Designing a nanobody against molybdenum cofactor biosynthesis protein MoaE

Target, MoaE: MLVRIQEEPIDYNDLIEKMRNESVGAIVSFLGTVRNTSADIRVSGLEYSSYSEMALRMMGEIAGEAVKRFGITDYAIVHRIGRLGLKEDSVAVCVASPHRREGFRACEFIIDSIKEKVPIWKKDIAENGEEKWRN

Starting nanobody, numbered sequentially along the chain: EVQLVESGGGVVQPGGSLRLSCVASRIIDSFNFAAWYRQTPGNQRDWLATINPRGSTFYADSVKGRFTVSRDNAKNTVYLQMNSLRPEDTALYYCRDLKRGYWGQGTLVTVSS

In silico complex, binder last:
């Protein structure tokens, strides 16, 4: 079980491999990636910031609620901060469960809750170099 | 400069209630993530509750069920409703804008008979 905020790129394959065991029948994951558009403008990248101690606690509580509601057996949540370029992974949410339905439900619940509740802010870096906070 | 102003503190008996307010001024036209903290002499500020721009709330275990954070965006104000107050709730209470890092001056709550 892992919740992390980091500047470094996410080692997605490592997260997945650490969840394998004999009781796991599904591993479901979401990757948020940086696109070349944001709110109808073209961007060359994004910058993420967070109130990290609070964000870690909230993500931990969200994951704990997912365990209670859906009965998943393992999770990993990694969100990046700092400047990210196009195609880079900004967030990974991985869940392990006996069966696929609870895995899909838990993964969606976790990422939706993070985007709704957690103090992580996103700043667009326009192609011309102008920067504007999105939230 | 920093323009968060807490109010509503005072003296209350155990089991009583108080409602604190935190008003943001012109420099901070609206709260983003707002949080309440408290501090006793000689200690660091303890986080109590957070409310996000959409009204979603998050609480420390020590106050869950007793304290409620809310916001009124039209008034640029965040509230802390404190119920079932105990002597250990006696502290200086602060609000904070988490995105910008601003603190208010604090308002004193004393729970005593």
């Amino acid at each position: 079980m892992l919740v992390r905020i980091q500047e470094e790129p996410i080692d997605y394959n490592d997260l997945i491999e650490k969840m394998r065991n004999e009781s796991v029948g599904a591993i479901v994951s979401f990757l948020g990636t940086v696109r070349n558009t944001s709110a109808d403008i073209r961007v060359s990248g994004l910058e993420y910031s967070s109130y990290s101690e609070m964000a870690l606690r909230m993500m931990g509580e969200i994951a704990g609620e997912a365990v209670k509601r859906f009965g998943i057996t393992d999770y990993a949540i990694v969100h990046r901060i700092g400047r990210l370029g196009l195609k880079e992974d900004s967030v990974a949410v991985c869940v392990a469960s006996p069966h696929r339905r609870e895995g899909f439900r838990a993964c969606e619940f976790i990422i939706d809750s993070i985007k709704e509740k957690v103090p992580i802010w996103k700043k667009d870096i326009a192609e011309n170099g102008e920067e504007k906070w999105r939230n | 400069e920093v323009q968060l102003v807490e109010s509503g503190g005072g003296v209350v008996q155990p089991g009583g209630s108080l409602r604190l307010s935190c008003v943001a001024s012109r420099i901070i036209d609206s709260f983003n993530f707002a949080a309440w903290y408290r501090q006793t002499p000689g200690n660091q500020r303890d986080w109590l509750a957070t409310i996000n721009p959409r009204g979603s709330t998050f609480y420390a275990d020590s106050v869950k069920g007793r304290f409620t954070v809310s916001r009124d965006n039209a008034k640029n104000t965040v509230y802390l409703q404190m119920n079932s107050l105990r002597p250990e709730d006696t502290a200086l209470y602060y609000c904070r804008d988490l995105k910008r890092g601003y603190w208010g001056q604090g308002t004193l709550v004393t729970v005593s008979s």

Every structure and every change in binding described here is computed, not measured.

Step 1. If Leu98→Met is made, binding to the target is likely to be far poorer. Leu98, in the binder's CDR3, rests against the target's Tyr51, whereas the methionine variant has no reliably predicted position on the target. Both side chains are hydrophobic, so the compact, branched shape of leucine may matter here. We keep the starting design as the running best.

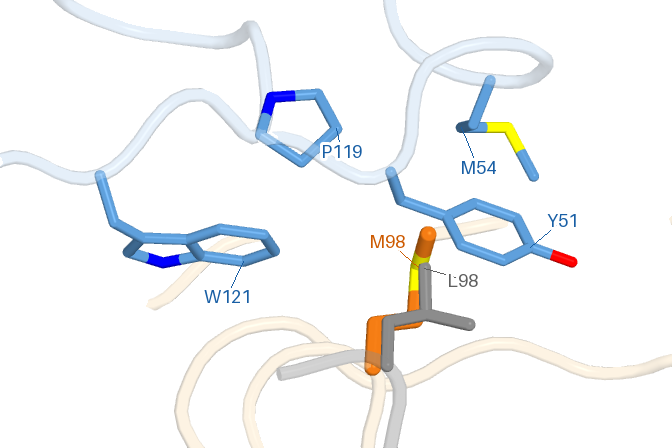
Leu98→Met near the target's Tyr51, Met54, Pro119 and Trp121, with the old side chain gray, the new one orange and target residues blue. Only one of the repeated predictions is pictured each time, with dashes for its possible hydrogen bonds; the description keeps to bonds found in a majority of the models.

Step 2. Swap in Asn32→Glu and Phe58→Arg, and the nanobody is predicted to end up a much weaker binder. Asn32 in CDR1 hydrogen-bonds to the target's Trp121, while Phe58 in CDR2 lies against the target's helical residues Met54, Arg57, Met58 and Glu61. The variant cannot be placed with confidence. Both substitutions bring charge to previously neutral positions, but we cannot apportion the blame, and neither is kept.

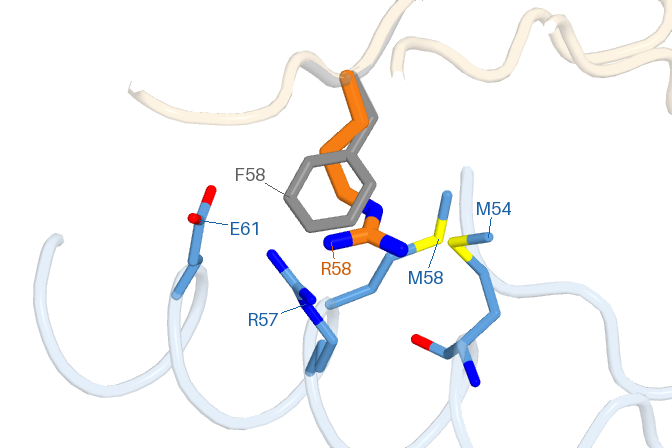
Phe58→Arg, laid onto the earlier design's pose, with the target's Met54, Arg57, Met58 and Glu61.

Step 3. With Phe58→Lys, the binder's modelled hold on the target loosens sharply. No dependable complex emerges. Lysine might in principle pair with the target's Glu61, but it also brings positive charge near Arg57 and removes a flat, nonpolar face from Met54 and Met58. We infer that this stretch of helix suits a ring better than a flexible, charged chain. Phe58 stays.

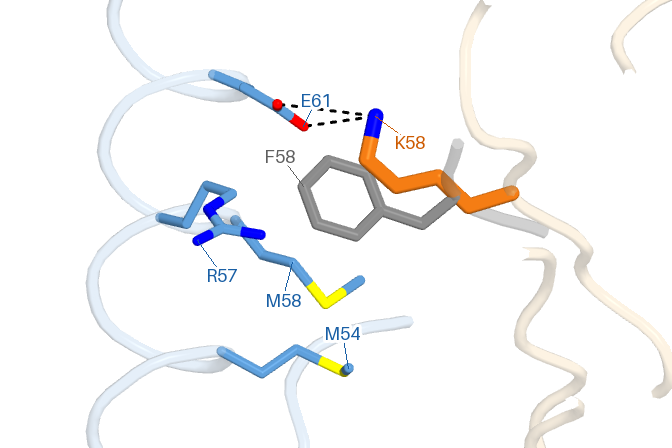
Phe58→Lys beside the target's Met54, Arg57, Met58 and Glu61.

Step 4. Introduced together, Asn52→Leu and Phe58→Tyr give a predicted affinity that is severely compromised. Asn52 in CDR2 hydrogen-bonds to the backbone of the target's Glu116, which a leucine side chain cannot do. Tyrosine preserves the ring at position 58 but adds a hydroxyl that needs room and a partner. The variant's placement is uncertain and either substitution could be responsible, so we drop both.

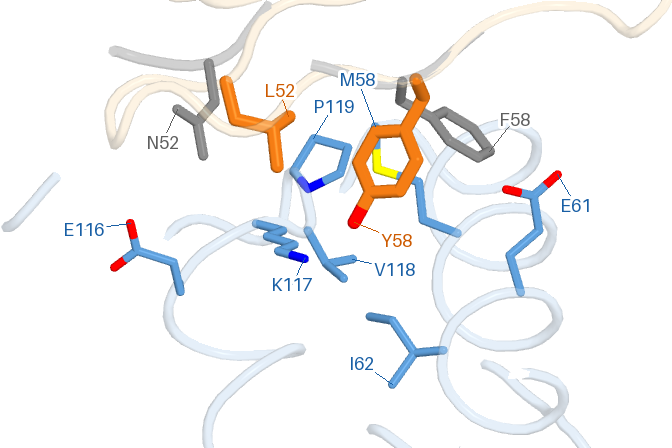
Phe58→Tyr and Asn52→Leu, laid onto the earlier design's pose, with the target's Met58, Glu61, Ile62 and Glu116 through Pro119.

Step 5. When introduced into this binder, Phe33→Gly is expected to impair binding greatly. Phe33 in CDR1 nestles against the target's Lys117, Val118, Pro119 and Trp121, where a helix gives way to a loop and then a strand. Glycine removes the whole side chain and makes the backbone more flexible. No convincing binding arrangement remains, which suggests that the ring is an anchor. The running best is unchanged.

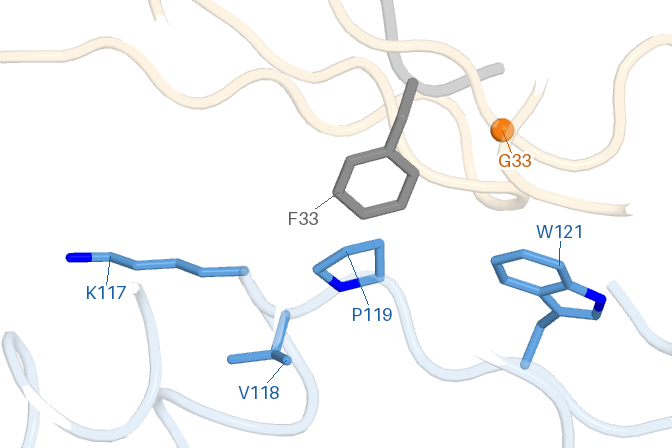
Phe33→Gly with the target's Lys117, Val118, Pro119 and Trp121.

Step 6. If Asn32→Leu is made, predicted binding is much poorer. Leucine is close to asparagine in size, but its side chain cannot make the hydrogen bond to the target's Trp121, and the variant finds no well-defined seat. Nonpolar contact with the tryptophan is apparently no replacement for the amide. We retain Asn32.

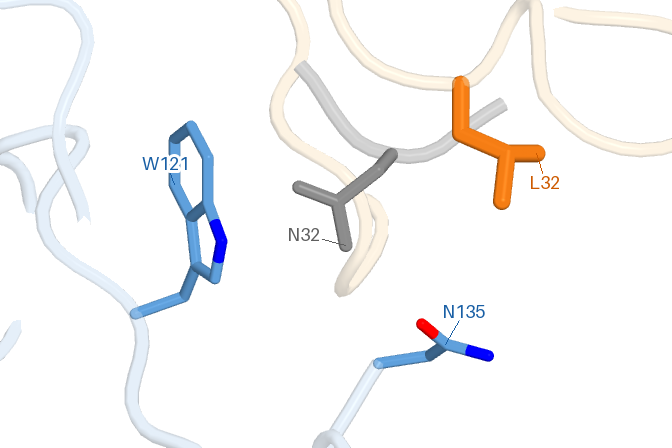
Leu in place of Asn at binder position 32, near the target's Trp121 and Asn135.

Step 7. Swap in Asn32→Arg and Thr50→Asn, and the expected result is a far weaker binder. Arginine replaces the short amide bonded to the target's Trp121 with a long, charged chain. In CDR2, asparagine puts a more polar group where Thr50 touches the target's Met58. Both are plausible mismatches, but they are not separated here and the modelled complex is unreliable. Neither goes forward.

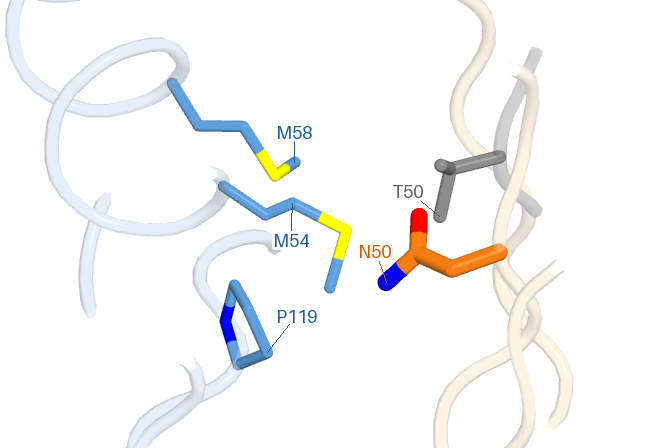
Thr50→Asn with the target's Met54, Met58 and Pro119.

Step 8. With Asn52→Tyr, the computed hold on the target loosens drastically. The variant has no trustworthy orientation on MoaE. Tyrosine can form hydrogen bonds, but its hydroxyl lies at the far end of a bulky ring, probably in the wrong place to reproduce the bond from Asn52 to the backbone of the target's Glu116. This position seems to need a short polar group, and Asn52 stays.

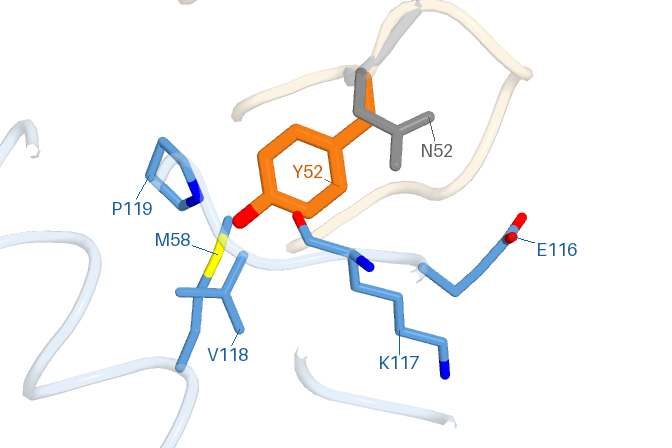
Asn52→Tyr, laid onto the earlier design's pose, with the target's Met58, Glu116, Lys117, Val118 and Pro119.

Step 9. Introduced as a pair, Phe33→Ala and Ser56→Arg give an expected affinity that is heavily compromised. Alanine leaves only a methyl group where the ring met the target's Lys117 through Pro119 and Trp121. Ser56 in CDR2 only grazes Lys117, and arginine would bring a like charge close to it. The complex is left unresolved. Given step 5, losing the ring could be explanation enough, so we learn little about Arg56. Both are discarded.

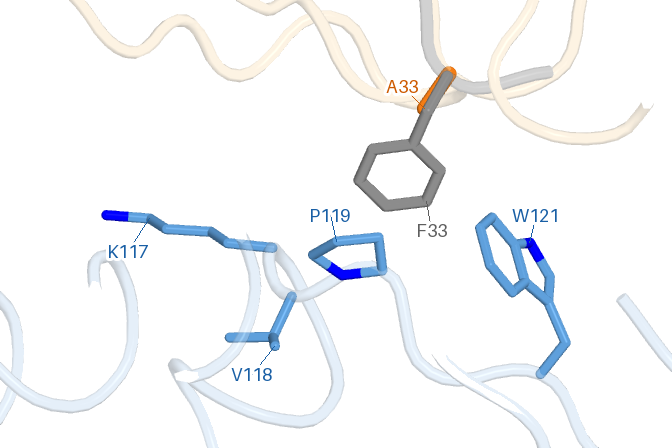
Phe33→Ala, laid onto the earlier design's pose, with the target's Lys117, Val118, Pro119 and Trp121.

Step 10. When introduced into this binder, Ser56→Tyr improves predicted binding. Where serine only brushed the target's Lys117, tyrosine lies against it, and the binder's Asn52 gains a hydrogen bond to the backbone of that same lysine. Lysine has a long hydrocarbon stem and a positive tip, both good partners for an aromatic ring, which probably accounts for the gain. The Tyr56 variant becomes the running best.

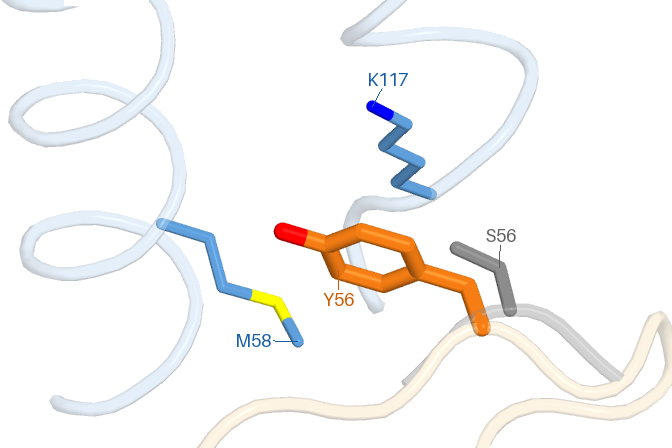
Ser56→Tyr with the target's Met58 and Lys117.

Step 11. If Phe33→Gly is made again, now alongside Tyr56, binding is likely to be far poorer than for the running best. The ring's contacts with the target's Lys117, Val118, Pro119 and Trp121 are given up, and again no credible complex is predicted. Extra packing on Lys117 from CDR2 does not appear to compensate, so Phe33 remains.

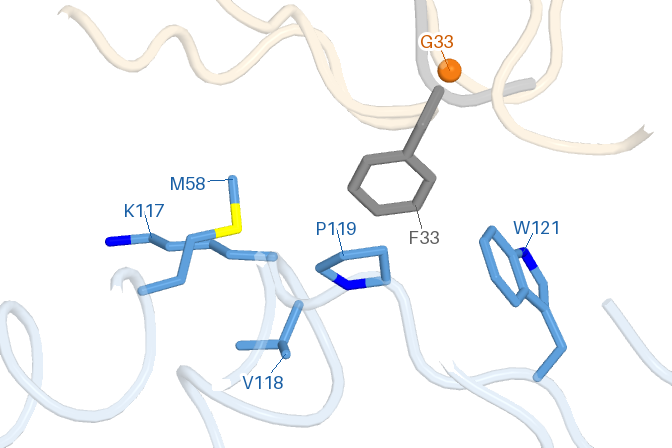
Phe33→Gly, laid onto the earlier design's pose, with the target's Met58, Lys117, Val118, Pro119 and Trp121.

Step 12. Swap in Arg96→Lys and the nanobody ends up a stronger binder in the prediction. At the base of CDR3, arginine hydrogen-bonds to the target's Tyr51, and lysine does the same while preserving the positive charge. The contacts therefore do not explain the gain, although the slimmer side chain may fit more easily. Lys96 joins Tyr56 in the running best.

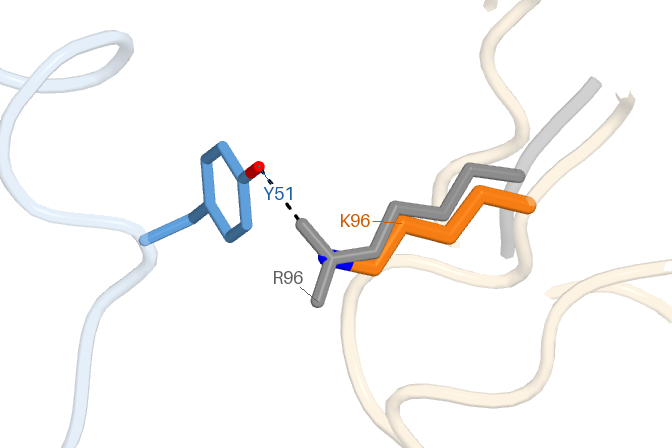
Arg96→Lys with the target's Tyr51.

Step 13. With Phe33→Asn, the binder's predicted hold loosens greatly. Asparagine offers a small polar amide to the largely nonpolar surface that phenylalanine covers, around the target's Val118, Pro119 and Trp121. The variant does not settle into a clear position. As with glycine, too little hydrophobic surface is the likely cause, and we keep the ring.

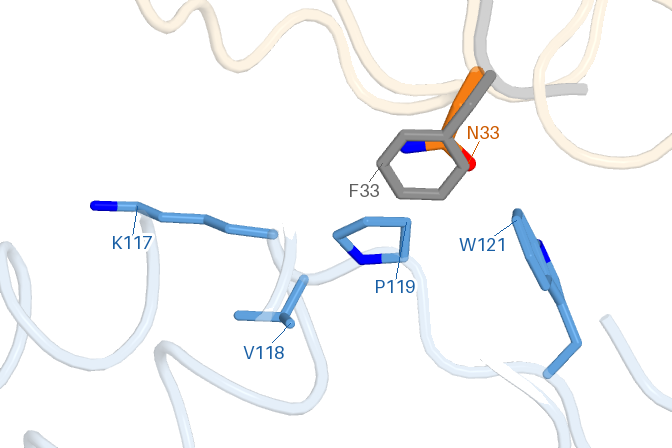
Phe33→Asn with the target's Lys117, Val118, Pro119 and Trp121.

Step 14. Introduced into the binder, Lys99→Leu gives a modelled affinity that is compromised. In the running best, this CDR3 lysine lies along the target's Trp121 and Trp133 and hydrogen-bonds to the backbone of Asn135. Leucine keeps only the contact with Trp121. It is shorter and has no polar tip, so lysine's reach and bonding ability seem to count for more than added hydrophobicity. Lys99 is retained.

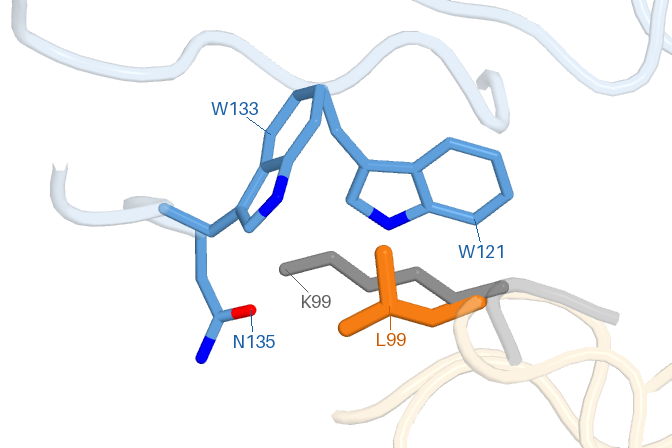
Lys99→Leu with the target's Trp121, Trp133 and Asn135.

Step 15. When introduced into this binder, Phe33→Leu is predicted to impair binding severely. Leucine preserves the hydrophobic character of the position, yet the variant cannot be reliably located on the target. Together with glycine and asparagine, this suggests that the patch formed by the target's Lys117, Val118, Pro119 and Trp121 needs the size and flat face of an aromatic ring. The running best stands.

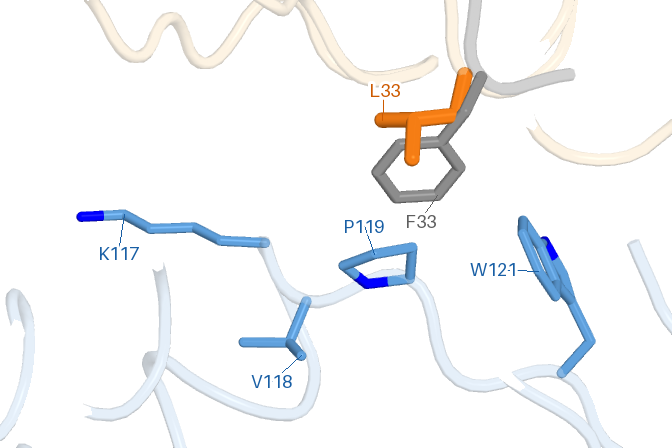
Phe33→Leu with the target's Lys117, Val118, Pro119 and Trp121.

Step 16. If Asn32→Ser is made, binding is expected to be much poorer. Serine is polar but shorter, and the hydrogen bond to the target's Trp121 gives way to a glancing contact. The binder's Lys99 also loses its packing against the target's Trp133. Since leucine fared badly too, the position appears to need both the length and the polarity of asparagine, which we keep.

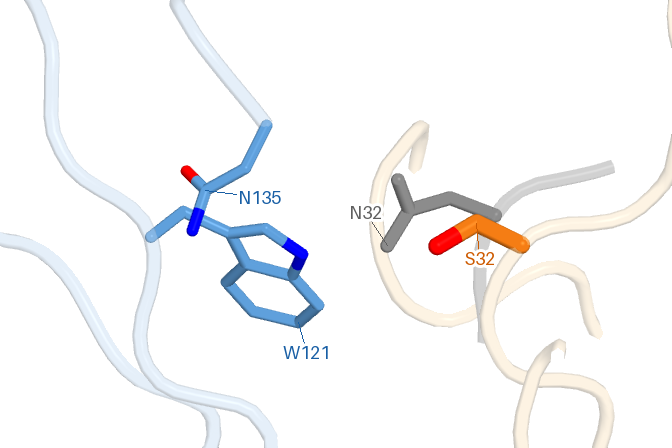
Asn32→Ser with the target's Trp121 and Asn135.

Step 17. Swap in Arg54→Phe and Leu98→Pro, and the computed outcome is a far weaker binder. Arg54 in CDR2 sits against the target's Glu116, and phenylalanine removes its complementary charge. Leu98 by now touches the target's Met54 as well as Tyr51, and proline would shorten that reach and constrain the CDR3 backbone. With no secure model of the complex, we cannot single out either substitution. Both are set aside.

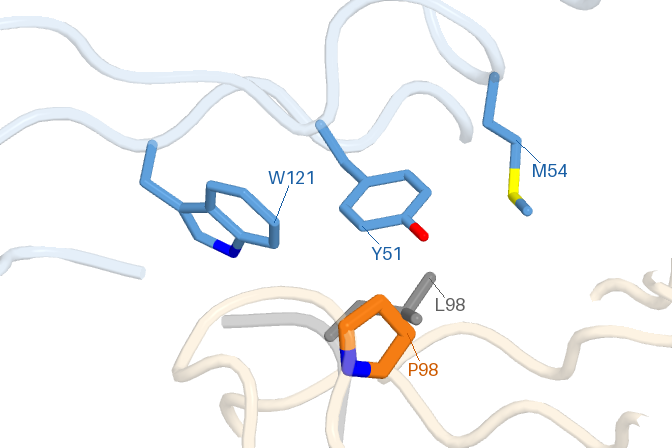
Leu98→Pro, laid onto the earlier design's pose, with the target's Tyr51, Met54 and Trp121.

Step 18. With Thr50→Leu and Arg100→Tyr, the binder's predicted hold on the target tightens. In the running best, Thr50 touches the target's Met54, whereas leucine reaches both Met54 and Met58, a sensible match of nonpolar side chains. In CDR3, Arg100 has no persistent contact with the target, and tyrosine just skims Trp133. The contacts are more suggestive for leucine, but neither substitution is tested alone, so the credit belongs to the pair. Both are carried forward.

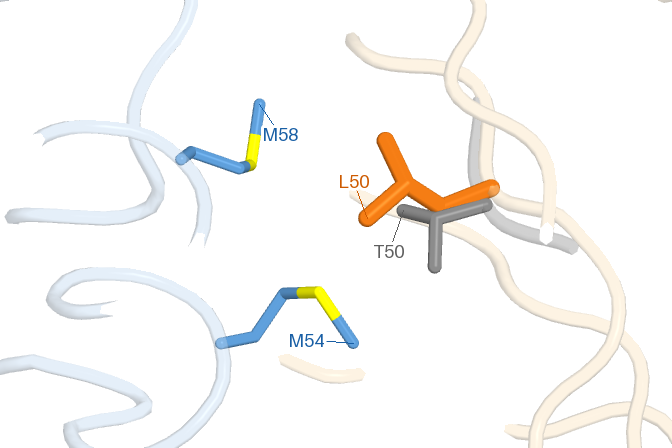
Thr50→Leu with the target's Met54 and Met58.

The best design overall carries Thr50→Leu, Ser56→Tyr, Arg96→Lys and Arg100→Tyr. It is predicted to bind far better than the starting nanobody, with a confidently modelled interface.

Final sequence: EVQLVESGGGVVQPGGSLRLSCVASRIIDSFNFAAWYRQTPGNQRDWLALINPRGYTFYADSVKGRFTVSRDNAKNTVYLQMNSLRPEDTALYYCKDLKYGYWGQGTLVTVSS

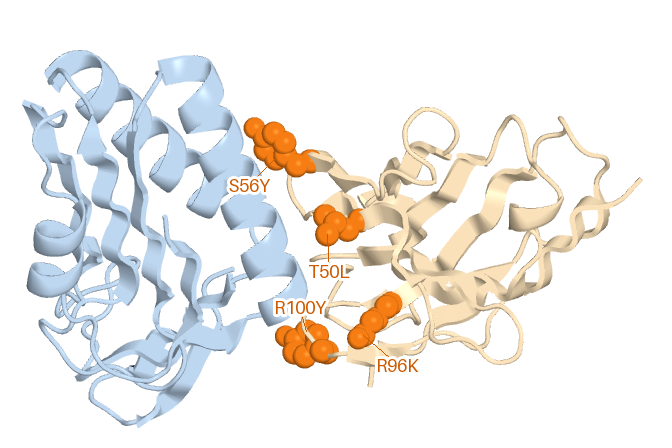
The whole final complex, with the target pale blue, the binder pale orange and side chains that differ from the start shown as orange spheres.

What does MoaE want from this binder? Around the target's Lys117 to Trp121, the predictions favor aromatic packing with precisely placed polar groups beside it. The binder's Phe33 covers Val118, Pro119 and their neighbours, and Tyr56 lies against Lys117. Asn32 bonds to Trp121, and Asn52 to the backbone of Glu116, whose residue also contacts Arg54. The long Lys99 spans Trp121 and Trp133 to reach the backbone of Asn135.

On the target's helix from Met54 to Glu61, the predictions favor large nonpolar side chains: the binder's Phe58, the framework residue Trp47, and Leu50, which is supported only in combination with Tyr100. At the target's Tyr51, they favor hydrogen bonds from the framework's Tyr37 and from lysine rather than arginine at position 96, with the branched Leu98 alongside.

The predictions argue against a smaller, nonaromatic residue at binder position 33, a change in the length or polarity of Asn32, a bulky ring at 52, lysine at 58, methionine at 98 and leucine at 99. They favor preserving these well-matched contacts and adding packing where a side chain falls short of the target, as Ser56 does in the starting design.